Q: The target is the cell wall synthesis protein Wag31, from Mycobacteriales.

Target sequence: MGLSADDVRAVTFSKPPFGARGYREDDVDDFLDRVEATLRGADRLTAAEVREITFRRPRFGHRGYDEREVDAFLDLVEKTLTR

Starting nanobody, numbered sequentially along the chain: QVQLVETGGGLVQPGGSLRLSCTASGFTFSGAMMNWVRQAPGKGLEWLSGIIDYGDKTYYADSVKGRFTISRDNAKNTLYLQMNSLQPDDTAVYFCAKAHYVLLPGGVLIIDFDYWGQGTQVTVSS

Modelled complex:
Amino acid sequence: MGLSADDVRAVTFSKPPFGARGYREDDVDDFLDRVEATLRGADRLTAAEVREITFRRPRFGHRGYDEREVDAFLDLVEKTLTR
Amino acid sequence: QVQLVETGGGLVQPGGSLRLSCTASGFTFSGAMMNWVRQAPGKGLEWLSGIIDYGDKTYYADSVKGRFTISRDNAKNTLYLQMNSLQPDDTAVYFCAKAHYVLLPGGVLIIDFDYWGQGTQVTVSS
């Protein structure tokens, strides 16, 4: 039921549909590095911090990661850390 | 066993409003990703709106953005769809659907609908 560090390393996200808002890839990737580290015991990210994180919009010319996919994955992360 | 039961459909004039309800049982409602989907006569399924526990976030298809509002009451295990400014093109069977996450090979996370209600008919007629 809970995510492993390997699950976090493997996850990928689609680009959003044209005209839809995405999350900046760098911000998501940096946060997921912290999630992976936490699941390996190298960081102490909490469920509350996962729930409160926000990401910037993509840079000009970039579409970013699809918000719904990222939010769905972070839902799983939050639940994993809440145990 | 998971059960989803939609109510609140009916006949309404163009420009009118309806509020659909979906009562859930058989799973932890507050932690679930819940959705509304419709099927117009002779057409495929159209996803309309979703709500997720994470950050209490809501999502809308462009076709209903600004007219429809999804919400839920976790104490009553009930999902809602407030539909305003209804037009004949909104005529459809409306379904409540529970989603789950599927992690595919290669790390692709997709959202898949695993349980559906029976649907409630909405008819917008001039």

A: All structures and binding outcomes discussed here are computed, not measured.

Q: What does mutating the binder's isoleucine 52 to tyrosine, in CDR2, do?

A: The modelled interaction gets much weaker. Ile52 rests against Ala72 and Asp75 on a target helix. The mutant cannot be placed reliably, so its contacts are unknown, but an aromatic ring may be too bulky this close to the helix.

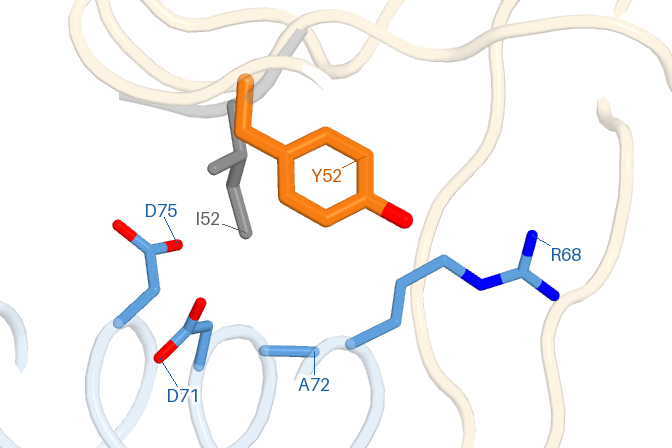
Isoleucine 52 to tyrosine, with the old side chain gray, the new one orange, and target residues Arg68, Asp71, Ala72 and Asp75 blue. Throughout, dashed lines are the polar contacts of just the one model drawn; the text goes by what most predictions agree on, which may be fewer bonds.

Q: And tyrosine 54 to lysine, in the same loop?

A: This design has a far weaker modelled interaction. Tyr54 hydrogen-bonds to the backbone of the target's Val50 and lies against Val50, Arg51, Asp71, Leu74 and Asp75. No dependable pose emerges with lysine, whose flexible chain probably cannot cover that surface as a ring does.

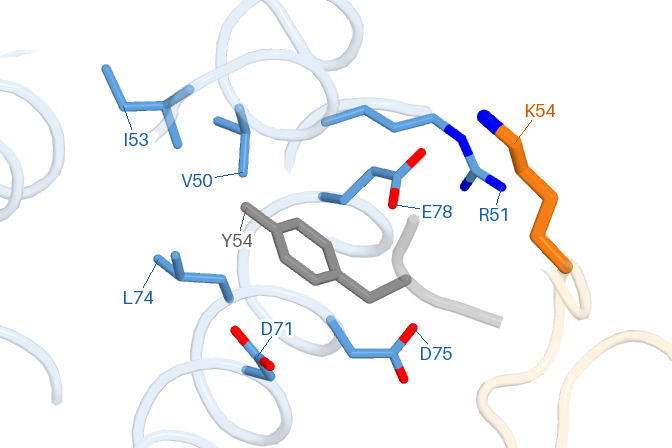
Tyrosine 54 to lysine, overlaid on the earlier pose beside target Val50, Arg51, Asp71 and Leu74.

Q: What about glycine 106 to histidine, in the binder's CDR3?

A: It weakens the modelled interaction. Gly106 only grazes the target's Ala10 and Thr12, and the mutant's placement is uncertain, so contacts do not explain the loss.

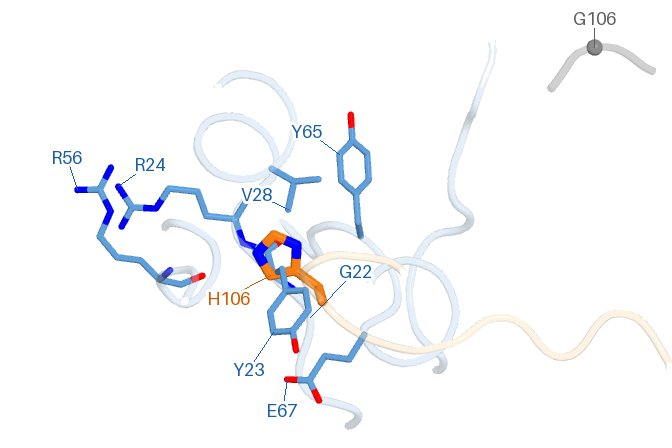
Glycine 106 to histidine, overlaid on the earlier pose with target Tyr23, Arg24 and Tyr65.

Q: How does the binder fare with isoleucine 52 to threonine?

A: The modelled interaction gets weaker. Threonine keeps isoleucine's branched shape but is smaller and more polar. There is no trustworthy pose, though it plausibly offers less nonpolar surface to the target's Ala72.

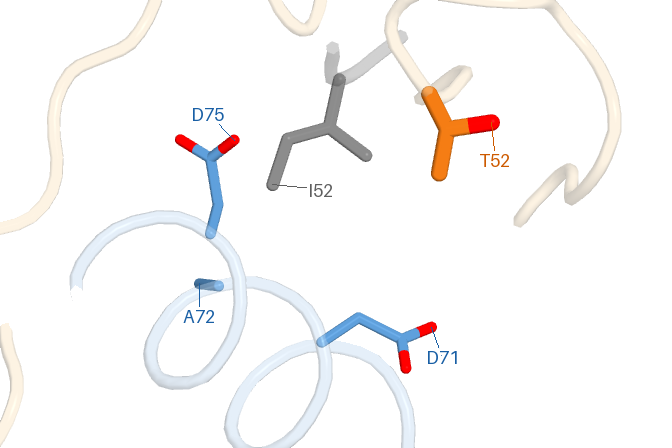
Isoleucine 52 to threonine, with target Asp71, Ala72 and Asp75.

Q: What happens with glycine 107 to phenylalanine, in CDR3?

A: A weaker modelled interaction results. Gly107 makes a backbone-to-backbone hydrogen bond with Thr12 in a target loop. The mutant's geometry is unresolved, but glycine allows backbone angles that other residues resist, and this bond may depend on them.

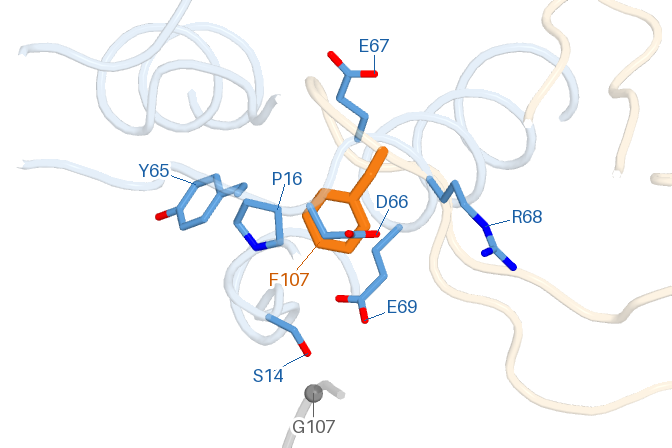
Glycine 107 to phenylalanine, superimposed on the earlier pose with target Ser14, Pro16 and Glu69.

Q: And next door in the binder, glycine 106 to tyrosine?

A: Here the modelled interaction is much weaker, and no clear pose is found. Since both histidine and tyrosine hurt where glycine hardly meets the target, the loop may need flexibility or lack room for a ring.

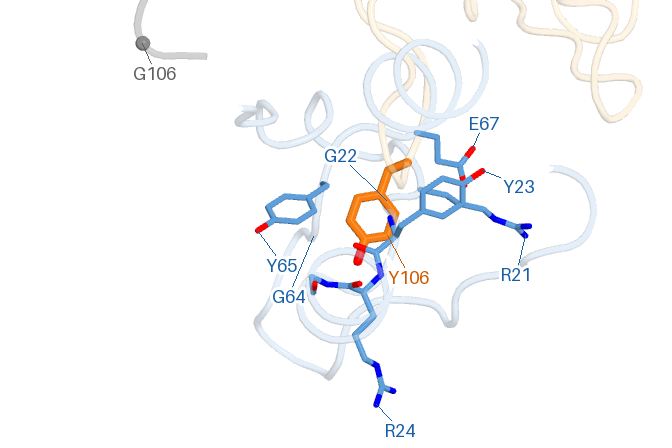
Glycine 106 to tyrosine, overlaid on the earlier pose with target Arg21, Tyr23 and Tyr65.

Q: What comes of tyrosine 101 to arginine, also in CDR3?

A: The modelled interaction weakens sharply. Tyr101 leans on the target's Ala72. Arginine could in principle pair with the target's nearby Asp75, but no reliable structure supports that, and the cause of the loss is unclear.

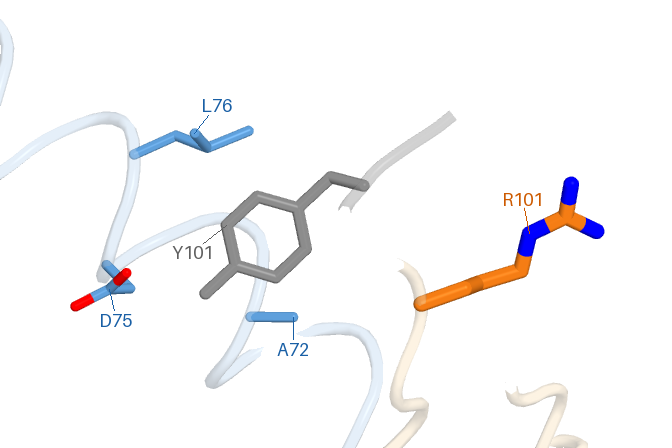
Tyrosine 101 to arginine, set on the earlier pose beside target Ala72, Asp75 and Leu76.

Q: How about the binder's leucine 109 to proline?

A: That makes the modelled interaction far weaker. Leu109, in CDR3, gives hydrophobic contact to the target's Ala72 and Phe73. The mutant has no settled placement; proline likely shortens that reach and constrains the loop's backbone.

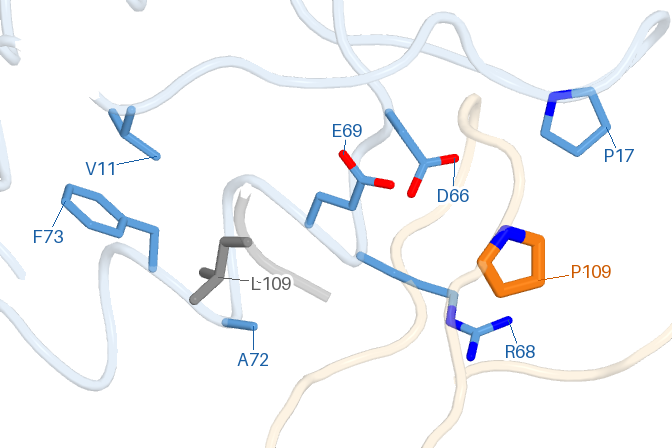
Leucine 109 to proline, overlaid on the earlier pose with target Glu69, Ala72 and Phe73.

Q: What does tyrosine 101 to leucine do for the binder?

A: The modelled interaction gets stronger, and this design replaces the starting one as the running best. Leu101 keeps the contact with target Ala72 and adds Phe73, suggesting that a smaller side chain fits this nonpolar patch better.

Elsewhere, the binder's Asn35 gains a hydrogen bond to target Arg68, its Gly31 backbone bonds to Lys79, and its Leu109 reaches Val11. Binder Asp53 loses a salt bridge to target Lys79 but also escapes the like charge of Asp75.

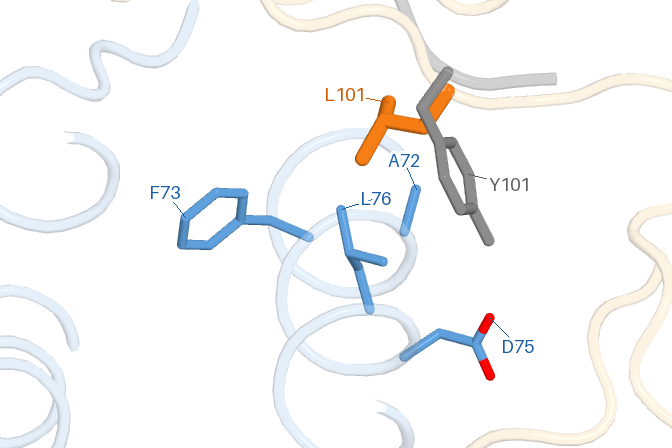
Tyrosine 101 to leucine, with target Ala72, Phe73, Asp75 and Leu76.

Q: With Leu101 carried forward, what about the binder's tyrosine 54 to leucine?

A: The modelled interaction becomes much weaker. The pose is uncertain, but leucine cannot make tyrosine's side-chain hydrogen bond to target Val50, so hydrophobicity alone seems insufficient here.

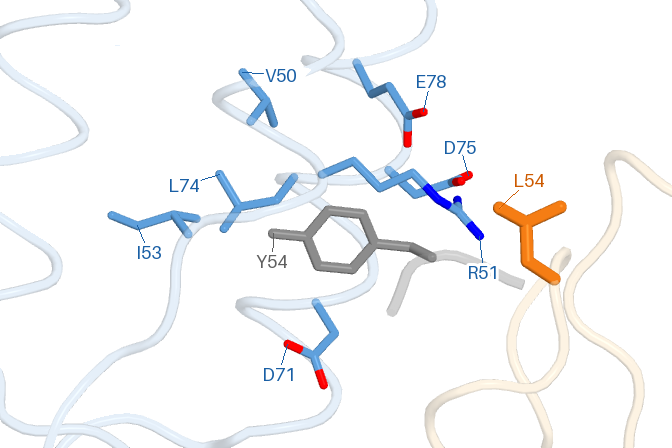
Tyrosine 54 to leucine, superimposed on the earlier pose with target Val50, Leu74 and Asp75.

Q: And isoleucine 52 to lysine, in CDR2?

A: Against the running best, the modelled interaction is far weaker. Ile52 touches the target's Asp75 in that design, yet offering this acid a positive charge yields no credible pose. Together with tyrosine and threonine, this suggests a preference for a compact hydrophobic residue.

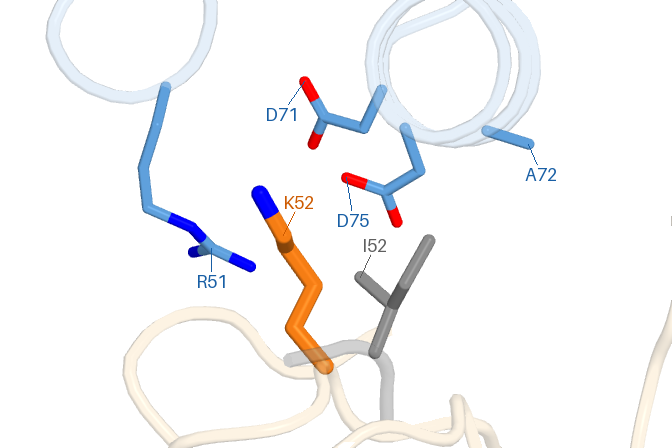
Isoleucine 52 to lysine, with target Arg51, Asp71, Ala72 and Asp75.

Q: What follows from the binder's tyrosine 54 to arginine?

A: The modelled interaction weakens. Arg54 keeps the hydrogen bond to the target's Val50 backbone, adds one to the Ile53 backbone and forms a salt bridge with Asp71. However, of the ring's snug contacts only Leu74 remains, and binder Lys57 loses its own salt bridge to Asp71. The new charge pair may merely displace an existing one.

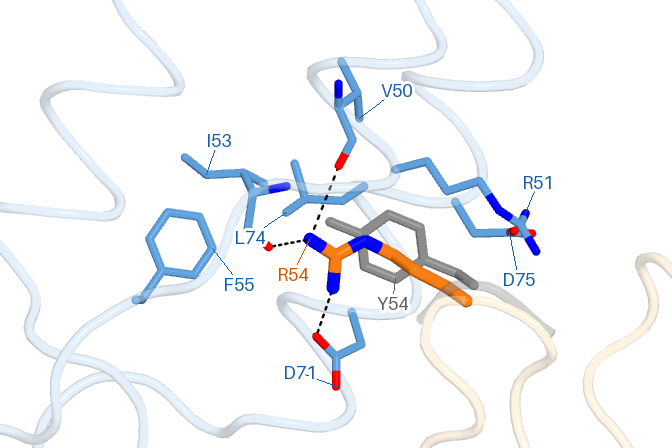
Tyrosine 54 to arginine, with target Val50, Ile53, Asp71 and Leu74.

Q: What about tyrosine 59 to phenylalanine, further along CDR2?

A: It leaves the modelled interaction much weaker. Tyr59 lies against the target's Arg68 and Asp71 and hydrogen-bonds to Asp71. Phe59 keeps both ring contacts and adds Glu67, but lacks the hydroxyl for that bond. This is the likeliest cause, although binder Leu109 also loses touch with target Val11.

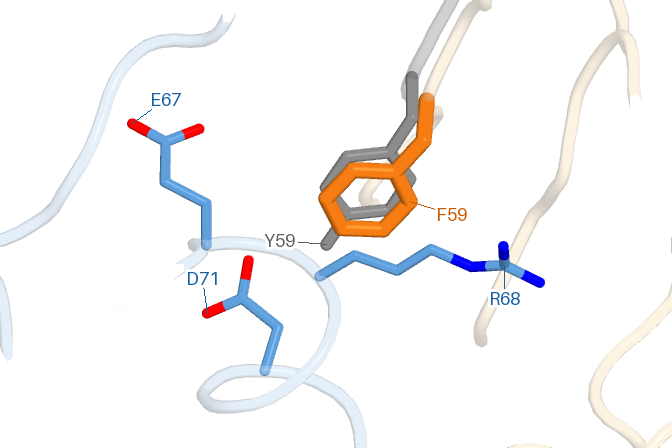
Tyrosine 59 to phenylalanine, with target Glu67, Arg68 and Asp71.

Q: How does the binder respond to tyrosine 54 to asparagine?

A: Its modelled interaction gets far weaker, with no well-defined pose. Asparagine can form hydrogen bonds, but is probably too short to reach the target's Val50 backbone or cover Leu74.

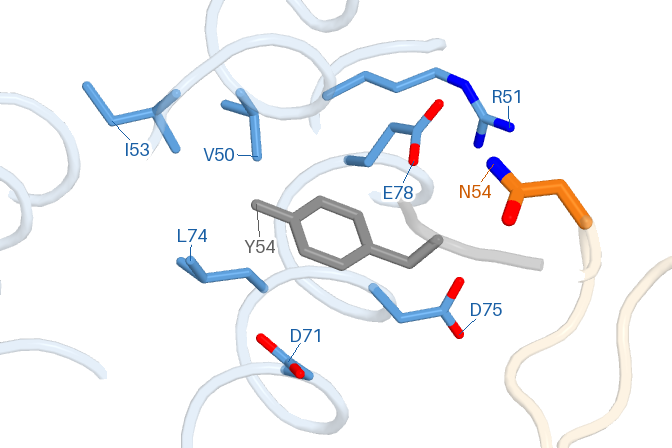
Tyrosine 54 to asparagine, overlaid on the earlier pose with target Val50, Asp71 and Leu74.

Q: And leucine 101 to glutamine, in CDR3?

A: This strengthens the modelled interaction, and the design becomes the running best. Leu101 touches the target's Ala72 and Phe73; Gln101 sits against Ala72 and Leu76 and hydrogen-bonds to both Asp75 and the Ala72 backbone. Its neutral amide appears to suit a helix face that mixes polar and nonpolar groups.

Binder Asp53 also gains a salt bridge to target Arg51, while coming near the like charges of Asp75 and Glu78. Binder Leu109 gives up target Val11 and Phe13, and binder Ile111 gives up Glu69.

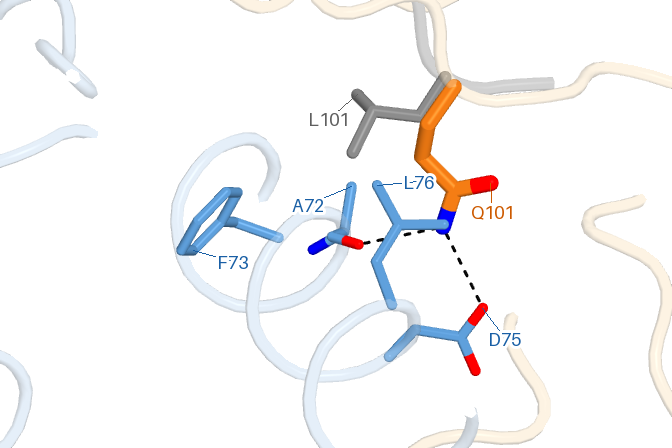
Leucine 101 to glutamine, with target Ala72, Phe73, Asp75 and Leu76.

Q: Keeping Gln101, what does the binder's tyrosine 59 to tryptophan do?

A: The modelled interaction is greatly weakened. The mutant cannot be positioned with confidence, but its larger ring probably cannot reproduce tyrosine's hydrogen bond to target Asp71 while fitting against Arg68.

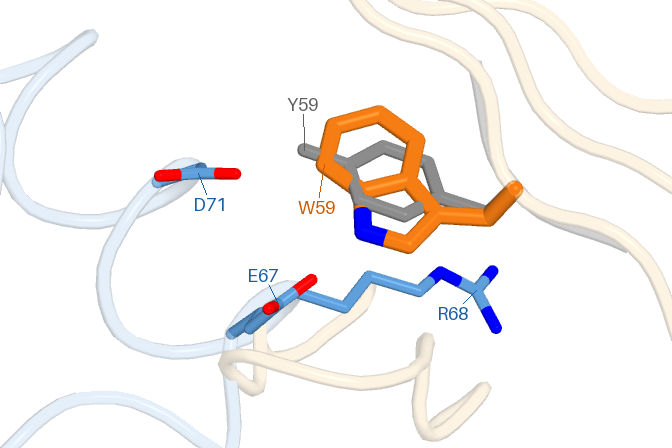
Tyrosine 59 to tryptophan, set on the earlier pose beside target Glu67, Arg68 and Asp71.

Q: What about tyrosine 54 to asparagine in this Gln101 binder?

A: Again the modelled interaction gets much weaker. Asn54 makes no lasting contact with the target, where tyrosine spans Val50, Arg51, Asp71, Leu74 and Asp75. Binder Ile52 also loses target Ala72 and Asp75, and binder Asp53 loses its backbone hydrogen bond to Arg51. Tyr54 thus seems to hold its CDR2 neighbours in place.

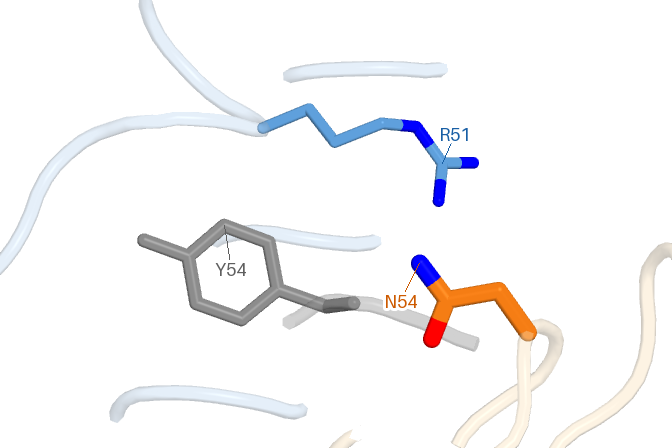
Tyrosine 54 to asparagine, with the old binder laid onto the new pose and target Arg51 drawn.

Q: And the binder's tyrosine 59 to isoleucine?

A: That gives a far weaker modelled interaction. No pose is reliable, but isoleucine lacks both the ring that meets target Arg68 and the hydroxyl that bonds to Asp71, which may account for the loss.

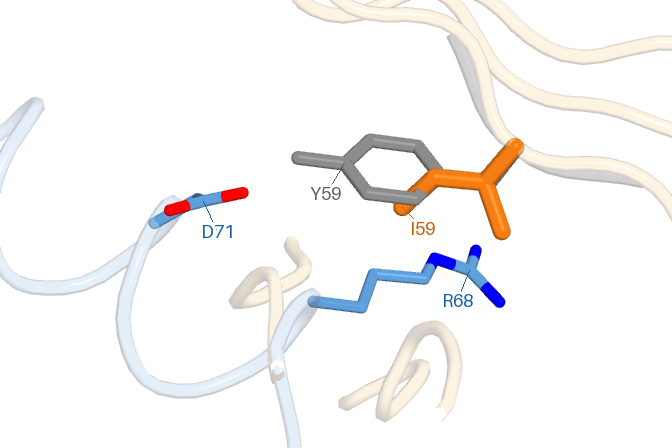
Tyrosine 59 to isoleucine, overlaid on the earlier pose with target Arg68 and Asp71.

Q: Which design is best overall?

A: The one whose only net mutation is tyrosine 101 to glutamine. Its modelled interaction is far stronger than the starting design's, and its interface is predicted with moderate confidence.

Its sequence is: QVQLVETGGGLVQPGGSLRLSCTASGFTFSGAMMNWVRQAPGKGLEWLSGIIDYGDKTYYADSVKGRFTISRDNAKNTLYLQMNSLQPDDTAVYFCAKAHQVLLPGGVLIIDFDYWGQGTQVTVSS

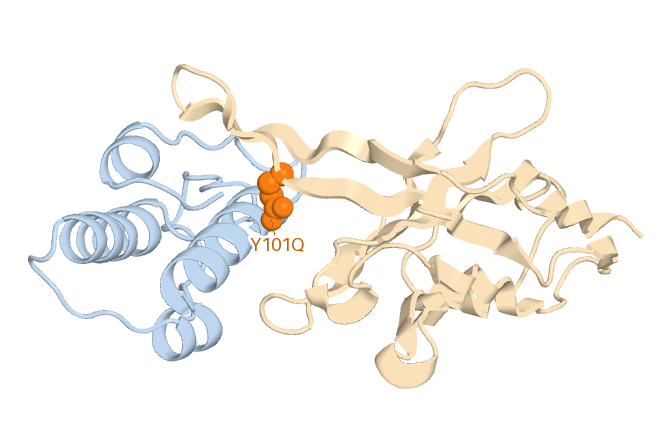
The whole final complex, with the target pale blue, the binder pale orange and the side chain from tyrosine 101 to glutamine as orange spheres.

Q: What does this target want from a binder?

A: The predictions favor covering the target's helix face from Arg68 to Leu76, along with Val50 and Arg51, using close-fitting side chains and well-placed hydrogen bonds. In the binder's CDR2, that means compact, hydrophobic Ile52 and tyrosines at 54 and 59, each supplying a ring and a hydroxyl. In CDR3, they favor a medium-sized, uncharged residue at 101, glutamine over leucine, with glycines at 106 and 107 and leucine over proline at 109. The binder's Asp53 and Asp56 pair with target Arg51, and its Lys57 with Asp71, though no mutation tests these directly.

The predictions argue against rings at the two glycines, replacing either CDR2 tyrosine, and adding positive charge at binder positions 52, 54 or 101 simply because the target has acidic residues nearby.